Side-chain choices in a nanobody against phospholipase D

The target is a bacterial phospholipase D, or possibly one domain of it. The site spans several strands and their neighboring helices and loops, where hydrophobic side chains lie among lysines and arginines.

Target sequence: MTGFALLLVSFAGPVLSADFHPGKTTLLINREYGATLLAGLREARSSIIVSCYLFKISKFPGNMPHRIADELIRARQRGVAVTVIFEQSRDESDFLNRENRASASLLTPSGIKVRFDSLRKTSHAKVVVIDDRLVFLGSHNLTHSALSRNNEISVRIDSPEMARQIKTYLGTL

Starting nanobody sequence: QLQLVESGGGLVQAGGSMRLSCAASRNVIDDDVGWHRQAPGKQRELVAKIFDDGTYYADSVKGRFTISRDNTKNTVYLQMNSLKVEDTAVYYCAAWDHIELETYWGQGTQVTVSS

The predicted pose of the binder on its target:
Amino acid sequence: MTGFALLLVSFAGPVLSADFHPGKTTLLINREYGATLLAGLREARSSIIVSCYLFKISKFPGNMPHRIADELIRARQRGVAVTVIFEQSRDESDFLNRENRASASLLTPSGIKVRFDSLRKTSHAKVVVIDDRLVFLGSHNLTHSALSRNNEISVRIDSPEMARQIKTYLGTL
Amino acid sequence: QLQLVESGGGLVQAGGSMRLSCAASRNVIDDDVGWHRQAPGKQRELVAKIFDDGTYYADSVKGRFTISRDNTKNTVYLQMNSLKVEDTAVYYCAAWDHIELETYWGQGTQVTVSS
Repeated sequence: MTGFALLLVSFAGPVLSADFHPGKTTLLINREYGATLLAGLREARSSIIVSCYLFKISKFPGNMPHRIADELIRARQRGVAVTVIFEQSRDESDFLNRENRASASLLTPSGIKVRFDSLRKTSHAKVVVIDDRLVFLGSHNLTHSALSRNNEISVRIDSPEMARQIKTYLGTL
Repeated sequence: QLQLVESGGGLVQAGGSMRLSCAASRNVIDDDVGWHRQAPGKQRELVAKIFDDGTYYADSVKGRFTISRDNTKNTVYLQMNSLKVEDTAVYYCAAWDHIELETYWGQGTQVTVSS
């Protein structure tokens, strides 16, 4: 058991350079994502990073993105560092820009830091990192349709190593 | 890279006061800047944080500790009053950089409260 020679072959091949990260994973299908994300946001203690393609907050109080925005604001009020990275389009008239900028304007008064990523490359990342350990990653946009009606699949990963690698990547956007 | 240097720690009698300083190598007005502490055998805990729209204090220090900053000197202060033996710890300054999405830490300064 101990004493595998595996580690002694060291520096060999791509397989050793692409090691798995330890962590617990949970599959989040359709509506499971929104409920699970809300719980994670409520429990955040140090930091939240949201990287989103589309975050569409409606004034309707039952709107799922609105509930997510409320939890981000409550986290900020608890002293949690909150950063939201939005995608943007080169076309200033694109609905993506209109919706994301409207949502950003709802978040910034609470001290949430917002950023729009580079126009040089499109980012389709849909990622939330909580407390440098909990990662939400998958197909869900932060829209009511994605969170309530669409067929979507995402995963929650409890892995400090995965969180660190994703955080490093997101810092480059 | 953001560098943080703590100062002001040392030995103080219970009931006394002490001020810690955290000098930053750049302007930190847009960052969350705070103090954490780690007592022997315990995990590091957030004590106080200052950010654009407010402050945060751990319940154990509310009313006794005050965080403040002087942006012209890139310095954050922790005023600690009514110190208790259980406040004995290494105190670390930390700043969250919203652009790099990284936390930067100082080296720590020892605070020892004697009875």

All structures and outcomes here come from computational prediction and assessment of the interface, and none is measured. Each variant is built on the best design so far, called the template. Substitutions are always in the binder, and numbering runs sequentially along each chain, without an antibody scheme.

1. Is Asp30Asn + Asp52Leu + Leu101Arg predicted to bind better or worse than the starting template? Asp30 in CDR1 grazes target Lys113, Asp52 in CDR2 forms a salt bridge with it, and Leu101 in CDR3 rests on target Ile49, Thr83 and Leu170. Far worse, by prediction, with no reliable pose. Losing a charge pair and pushing arginine into a hydrophobic patch are both plausible causes, which this variant cannot separate.

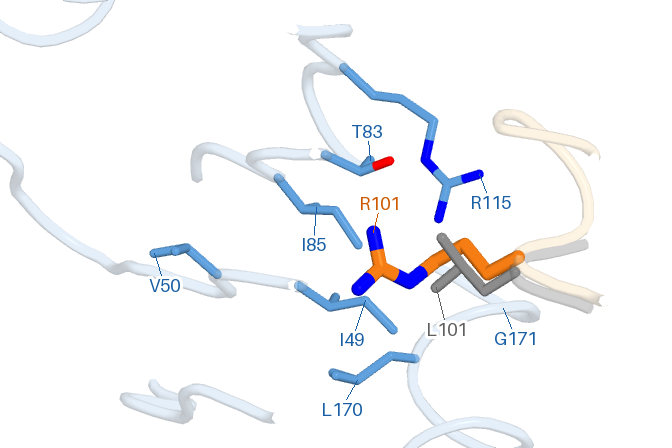
Leu101Arg is overlaid on the template's pose, with the old side chain gray, the new one orange and target residues, including Ile49, Thr83 and Leu170, blue. These views use one predicted model apiece and draw its polar contacts as dashes; the text goes by what most predictions agree on, which may be fewer bonds.

2. Suppose Phe51Glu + Asp53Val + His98Glu is introduced: what happens to binding? In CDR2, Phe51 lies against target Arg76 and Gly79, and Asp53 hydrogen-bonds to the target's Gly111 backbone. His98 in CDR3 hydrogen-bonds to target Thr83 and touches Lys113. Binding is predicted to weaken greatly, and no dependable complex emerges. Although the site is basic, the added glutamates apparently cannot make up for the lost ring packing and hydrogen bonds.

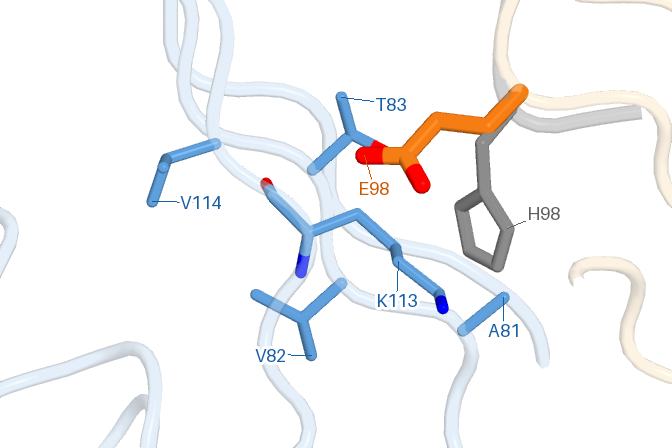
His98Glu is overlaid on the template's pose near target Thr83 and Lys113.

3. Is Asp30Glu + Asp32Glu + Lys49Leu worth making? Asp30 skims target Lys113, Asp32 in CDR1 forms a salt bridge with target Arg76, and Lys49 in CDR2 hydrogen-bonds to the target's Gly79 backbone. Probably not, as predicted binding falls steeply. The binder's placement becomes uncertain. Both acids keep their charge, so their extra length or the leucine at position 49 may be responsible.

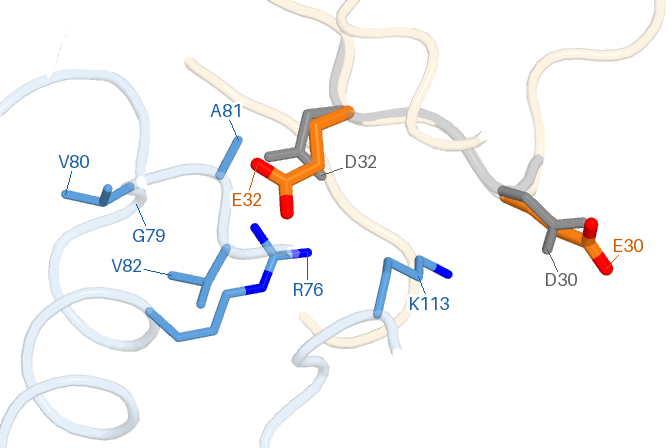
Asp30Glu + Asp32Glu is overlaid on the template's pose near target Arg76 and Lys113.

4. Would Trp96Tyr compromise the binder's hold? Trp96 in CDR3 sits against target Ser47, Ile49 and Ala81. Unlikely: the modelled hold tightens, and this variant becomes the template. Tyr96 keeps the Ser47 and Ala81 contacts but gives up Ile49, while binder His98 gains contact with Ala81. The smaller ring may let the loop settle more comfortably against the strands.

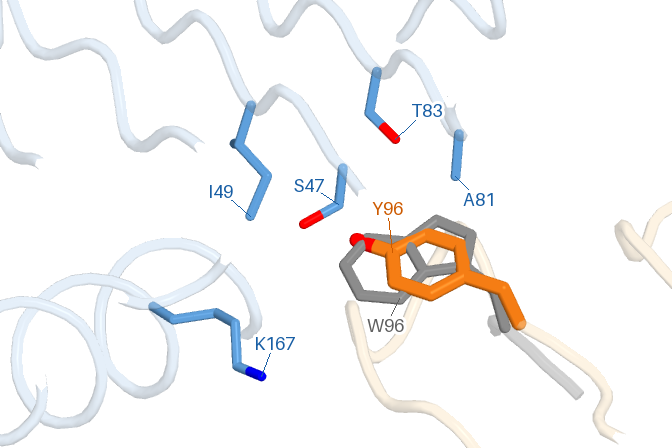
Trp96Tyr is shown with target Ser47, Ile49 and Ala81.

5. Does the claim that Asp30Leu + Asp52Ser improves predicted binding hold up? Asp30 lies at the edge of target Lys113, and Asp52 pairs with its charge. No, predicted binding is far worse, and there is no trustworthy pose. Removing both acids probably leaves this lysine without a nearby negative partner.

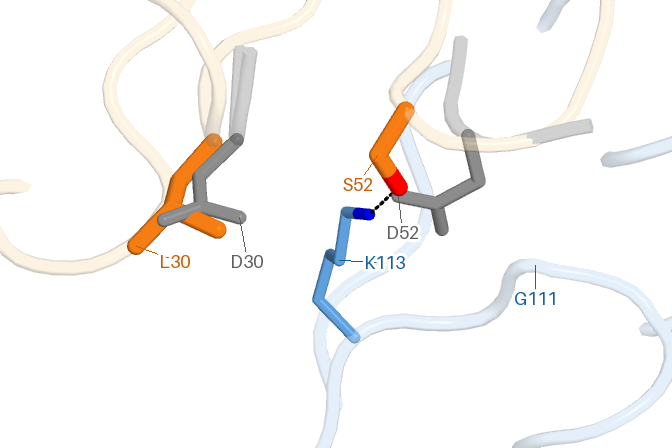
Asp30Leu + Asp52Ser is shown with target Gly111 and Lys113.

6. Is there any binding benefit from Thr103Arg? Thr103 in CDR3 makes no consistent contact with the target. Yes, a benefit is predicted, and the substitution is carried forward. Arg103 hydrogen-bonds to both the backbone and the side chain of target Ser46, probably because it spans a gap that threonine cannot. Binder His98 also gains a backbone hydrogen bond to target Arg115. These gains seem to outweigh a new approach of like charges between binder Lys49 and target Arg76.

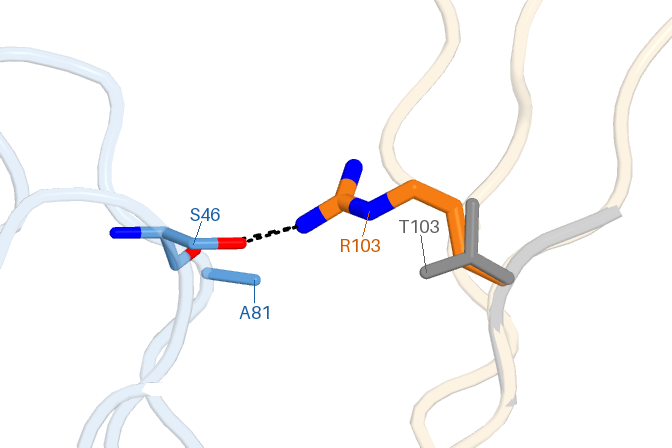
Thr103Arg is shown with target Ser46 and Ala81.

7. Would Asp32Phe + Ile99Gly be expected to bind better or worse than the template? Asp32 pairs with target Arg76, and Ile99 in CDR3 hydrogen-bonds through its backbone to target Arg115. Much worse in the prediction, which yields no reliable arrangement. Phenylalanine cannot form the salt bridge, and glycine may loosen the loop, so either could contribute.

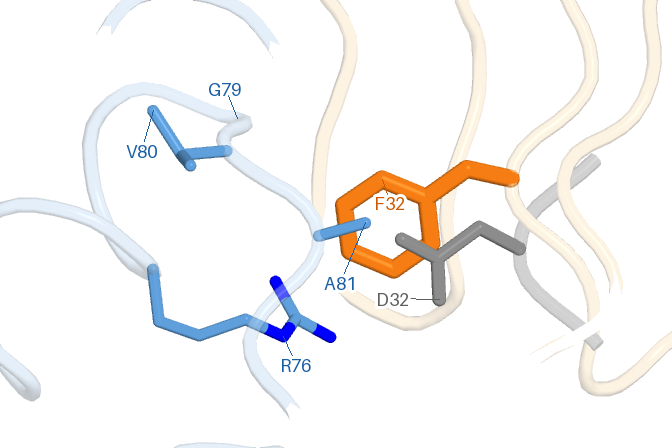
Asp32Phe is shown with target Arg76, Gly79 and Ala81.

8. Suppose His98Gln is introduced alone: what happens? His98 touches target Ala81 and Lys113, hydrogen-bonds to Thr83 and bonds through its backbone to Arg115. Binding is expected to weaken sharply, and the binder finds no convincing pose. Glutamine can also make hydrogen bonds, which suggests that the flat shape and bonding geometry of the histidine ring matter.

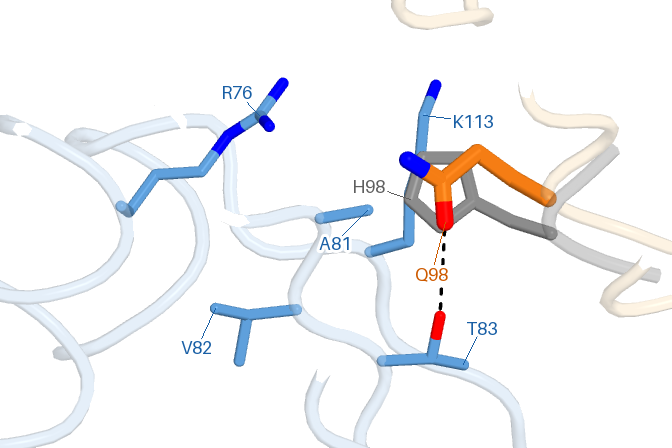
His98Gln is shown with target Ala81, Thr83 and Lys113.

9. Is Asp53Glu + Glu100Val worthwhile? Asp53 now rests against target Gly111, and Glu100 in CDR3 only brushes target Gly171. Probably, yes: a gain is predicted, and both substitutions enter the template. Glu53 and Val100 make the same contacts as their predecessors, so the contacts neither explain the gain nor assign it to one substitution.

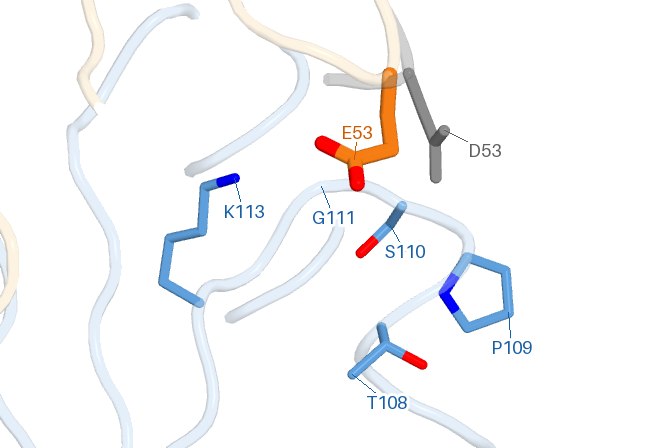
Asp53Glu is shown with target Ser110, Gly111 and Lys113.

10. Would Phe51Val compromise the hold? In this template, Phe51 lies against target Arg76 and Gly111. Yes, the predicted loss is large. Val51 still touches Arg76 but no longer reaches Gly111. Binder Asp52 picks up a Gly111 contact and binder Lys49 is no longer close to Arg76, yet these shifts do not compensate. A small branched side chain probably covers too little of the surface that the ring fills.

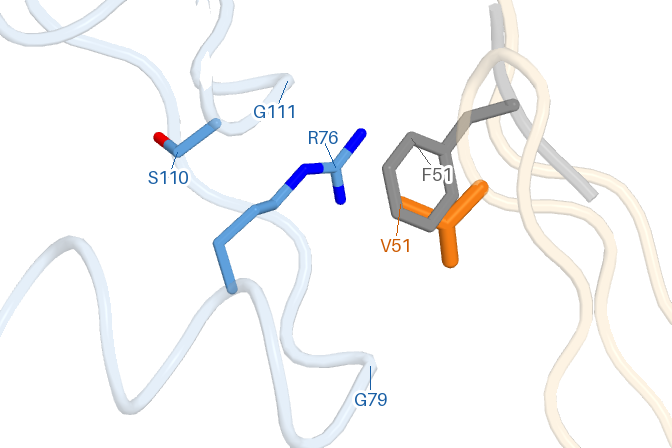
Phe51Val is shown with target Arg76, Gly79 and Gly111.

11. Should one agree that Asp32Glu alone improves the binder? Asp32 holds the salt bridge to target Arg76. No, computed binding is far worse. Glu32 keeps the bridge and even adds contact with target Ala81, so the contacts do not account for the loss. The longer side chain may fit only with strain.

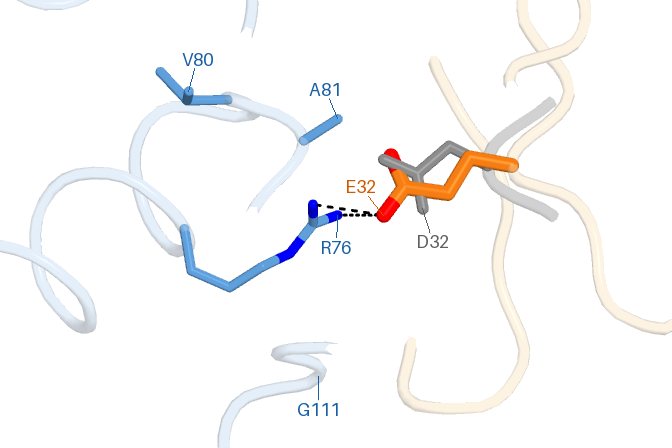
Asp32Glu is shown with target Arg76 and Ala81.

12. Does Lys49Asn + Asp52Tyr + Glu53Gly bring any benefit? Lys49 touches target Gly79 and bonds to its backbone, while lying near the positive Arg76. Asp52 by now only grazes target Lys113, and Glu53 rests on target Gly111. Yes, predicted binding improves, and all three join the template. Asn49 and Tyr52 just brush Gly79 and Gly111, respectively, and Gly53 has no lasting contact, but binder Asp30 gains a salt bridge to Lys113. Less repulsion near Arg76 and this new charge pair may explain the gain, though no single substitution can be credited.

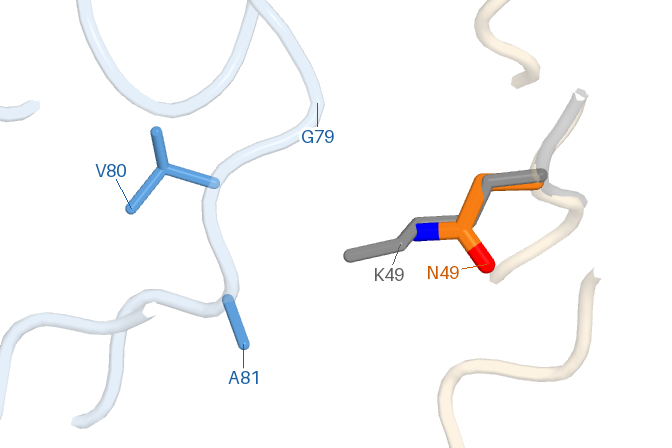
Lys49Asn is shown with target Gly79, Val80 and Ala81.

13. Is Arg103Leu predicted to bind better or worse than the template? Arg103 hydrogen-bonds to the backbone and side chain of target Ser46. Worse, according to the prediction. Leu103 makes no stable contact and its side chain cannot donate hydrogen bonds, which supports the idea that this position needs both reach and polarity.

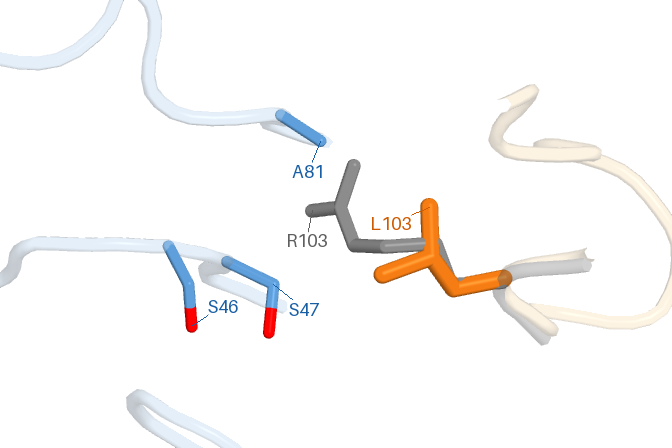
Arg103Leu is shown with target Ser46, Ser47 and Ala81.

14. Suppose Asn49His + His98Thr + Leu101Glu is introduced: how does binding respond? Asn49 skims target Gly79, and His98 engages target Ala81, Thr83, Lys113 and Arg115. Leu101 nestles against target Ile49, Thr83 and Leu170, with a backbone hydrogen bond to Lys167. Predicted binding drops greatly, leaving no credible pose. Losing the histidine may be enough, given His98Gln, and a charge in the hydrophobic patch could add to the cost.

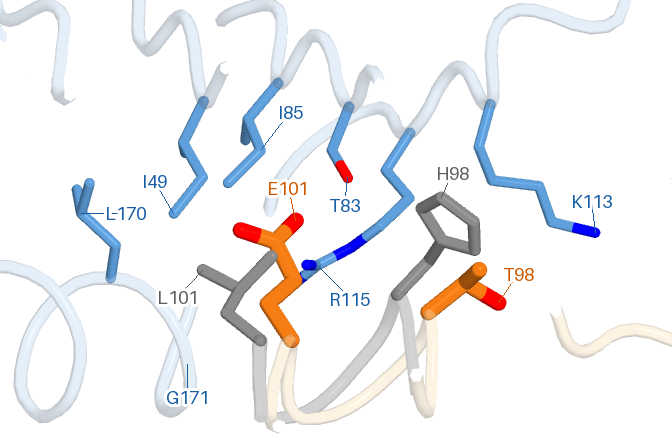
His98Thr + Leu101Glu is overlaid on the template's pose near target Ile49, Thr83, Lys113 and Leu170.

15. Is Ile99Asn worth making? Ile99 hydrogen-bonds through its backbone to target Arg115. Not for binding, since little change is expected, and the template keeps isoleucine. Asn99 makes the same bond, presumably because a main-chain contact depends little on which of these side chains is present.

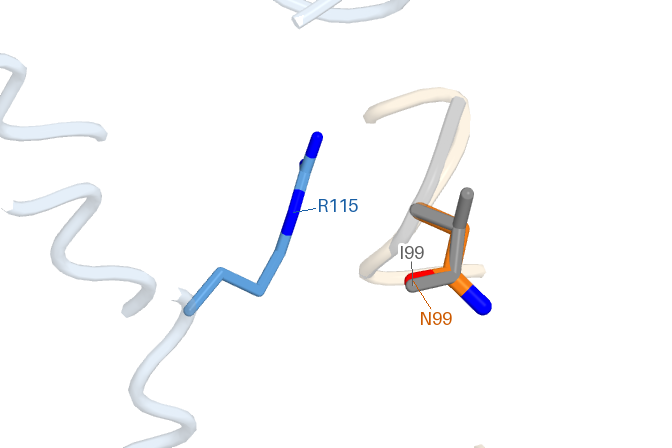
Ile99Asn is shown with target Arg115.

The best design overall is variant 12, which differs from the start by Lys49Asn + Asp52Tyr + Asp53Gly + Trp96Tyr + Glu100Val + Thr103Arg. It is predicted to bind far better than the start, and its interface is modelled with confidence.

Final sequence: QLQLVESGGGLVQAGGSMRLSCAASRNVIDDDVGWHRQAPGKQRELVANIFYGGTYYADSVKGRFTISRDNTKNTVYLQMNSLKVEDTAVYYCAAYDHIVLERYWGQGTQVTVSS

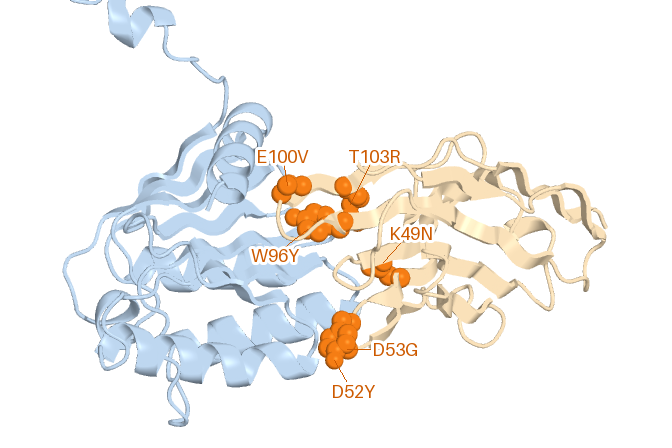
The whole final complex is shown with the target pale blue, the binder pale orange and the side chains that differ from the start as orange spheres.

For this target, the predictions favor a CDR3 that combines close packing with hydrogen bonds. That means tyrosine over tryptophan at 96 against target Ser47 and Ala81, histidine at 98 against target Thr83, hydrophobic leucine at 101 against target Ile49 and Leu170, and a long donor, arginine, at 103 for target Ser46. Position 99 works through its backbone and accepts isoleucine or asparagine.

Elsewhere they favor a short acid at 32 and an aromatic ring at 51, both facing target Arg76, and an acid within reach of target Lys113, supplied in the end by Asp30. Binder Leu46 and Tyr56 also pack around target Gly79, and binder Glu102 pairs with target Lys167, although no variant tests these positions.

The predictions argue most directly against lengthening binder Asp32, shrinking Phe51, replacing His98 or making position 103 nonpolar. Less certainly, because the evidence comes from combined substitutions, they also discourage a charge at 101, glycine at 99, a positive side chain beside target Arg76 and the removal of both acids near target Lys113.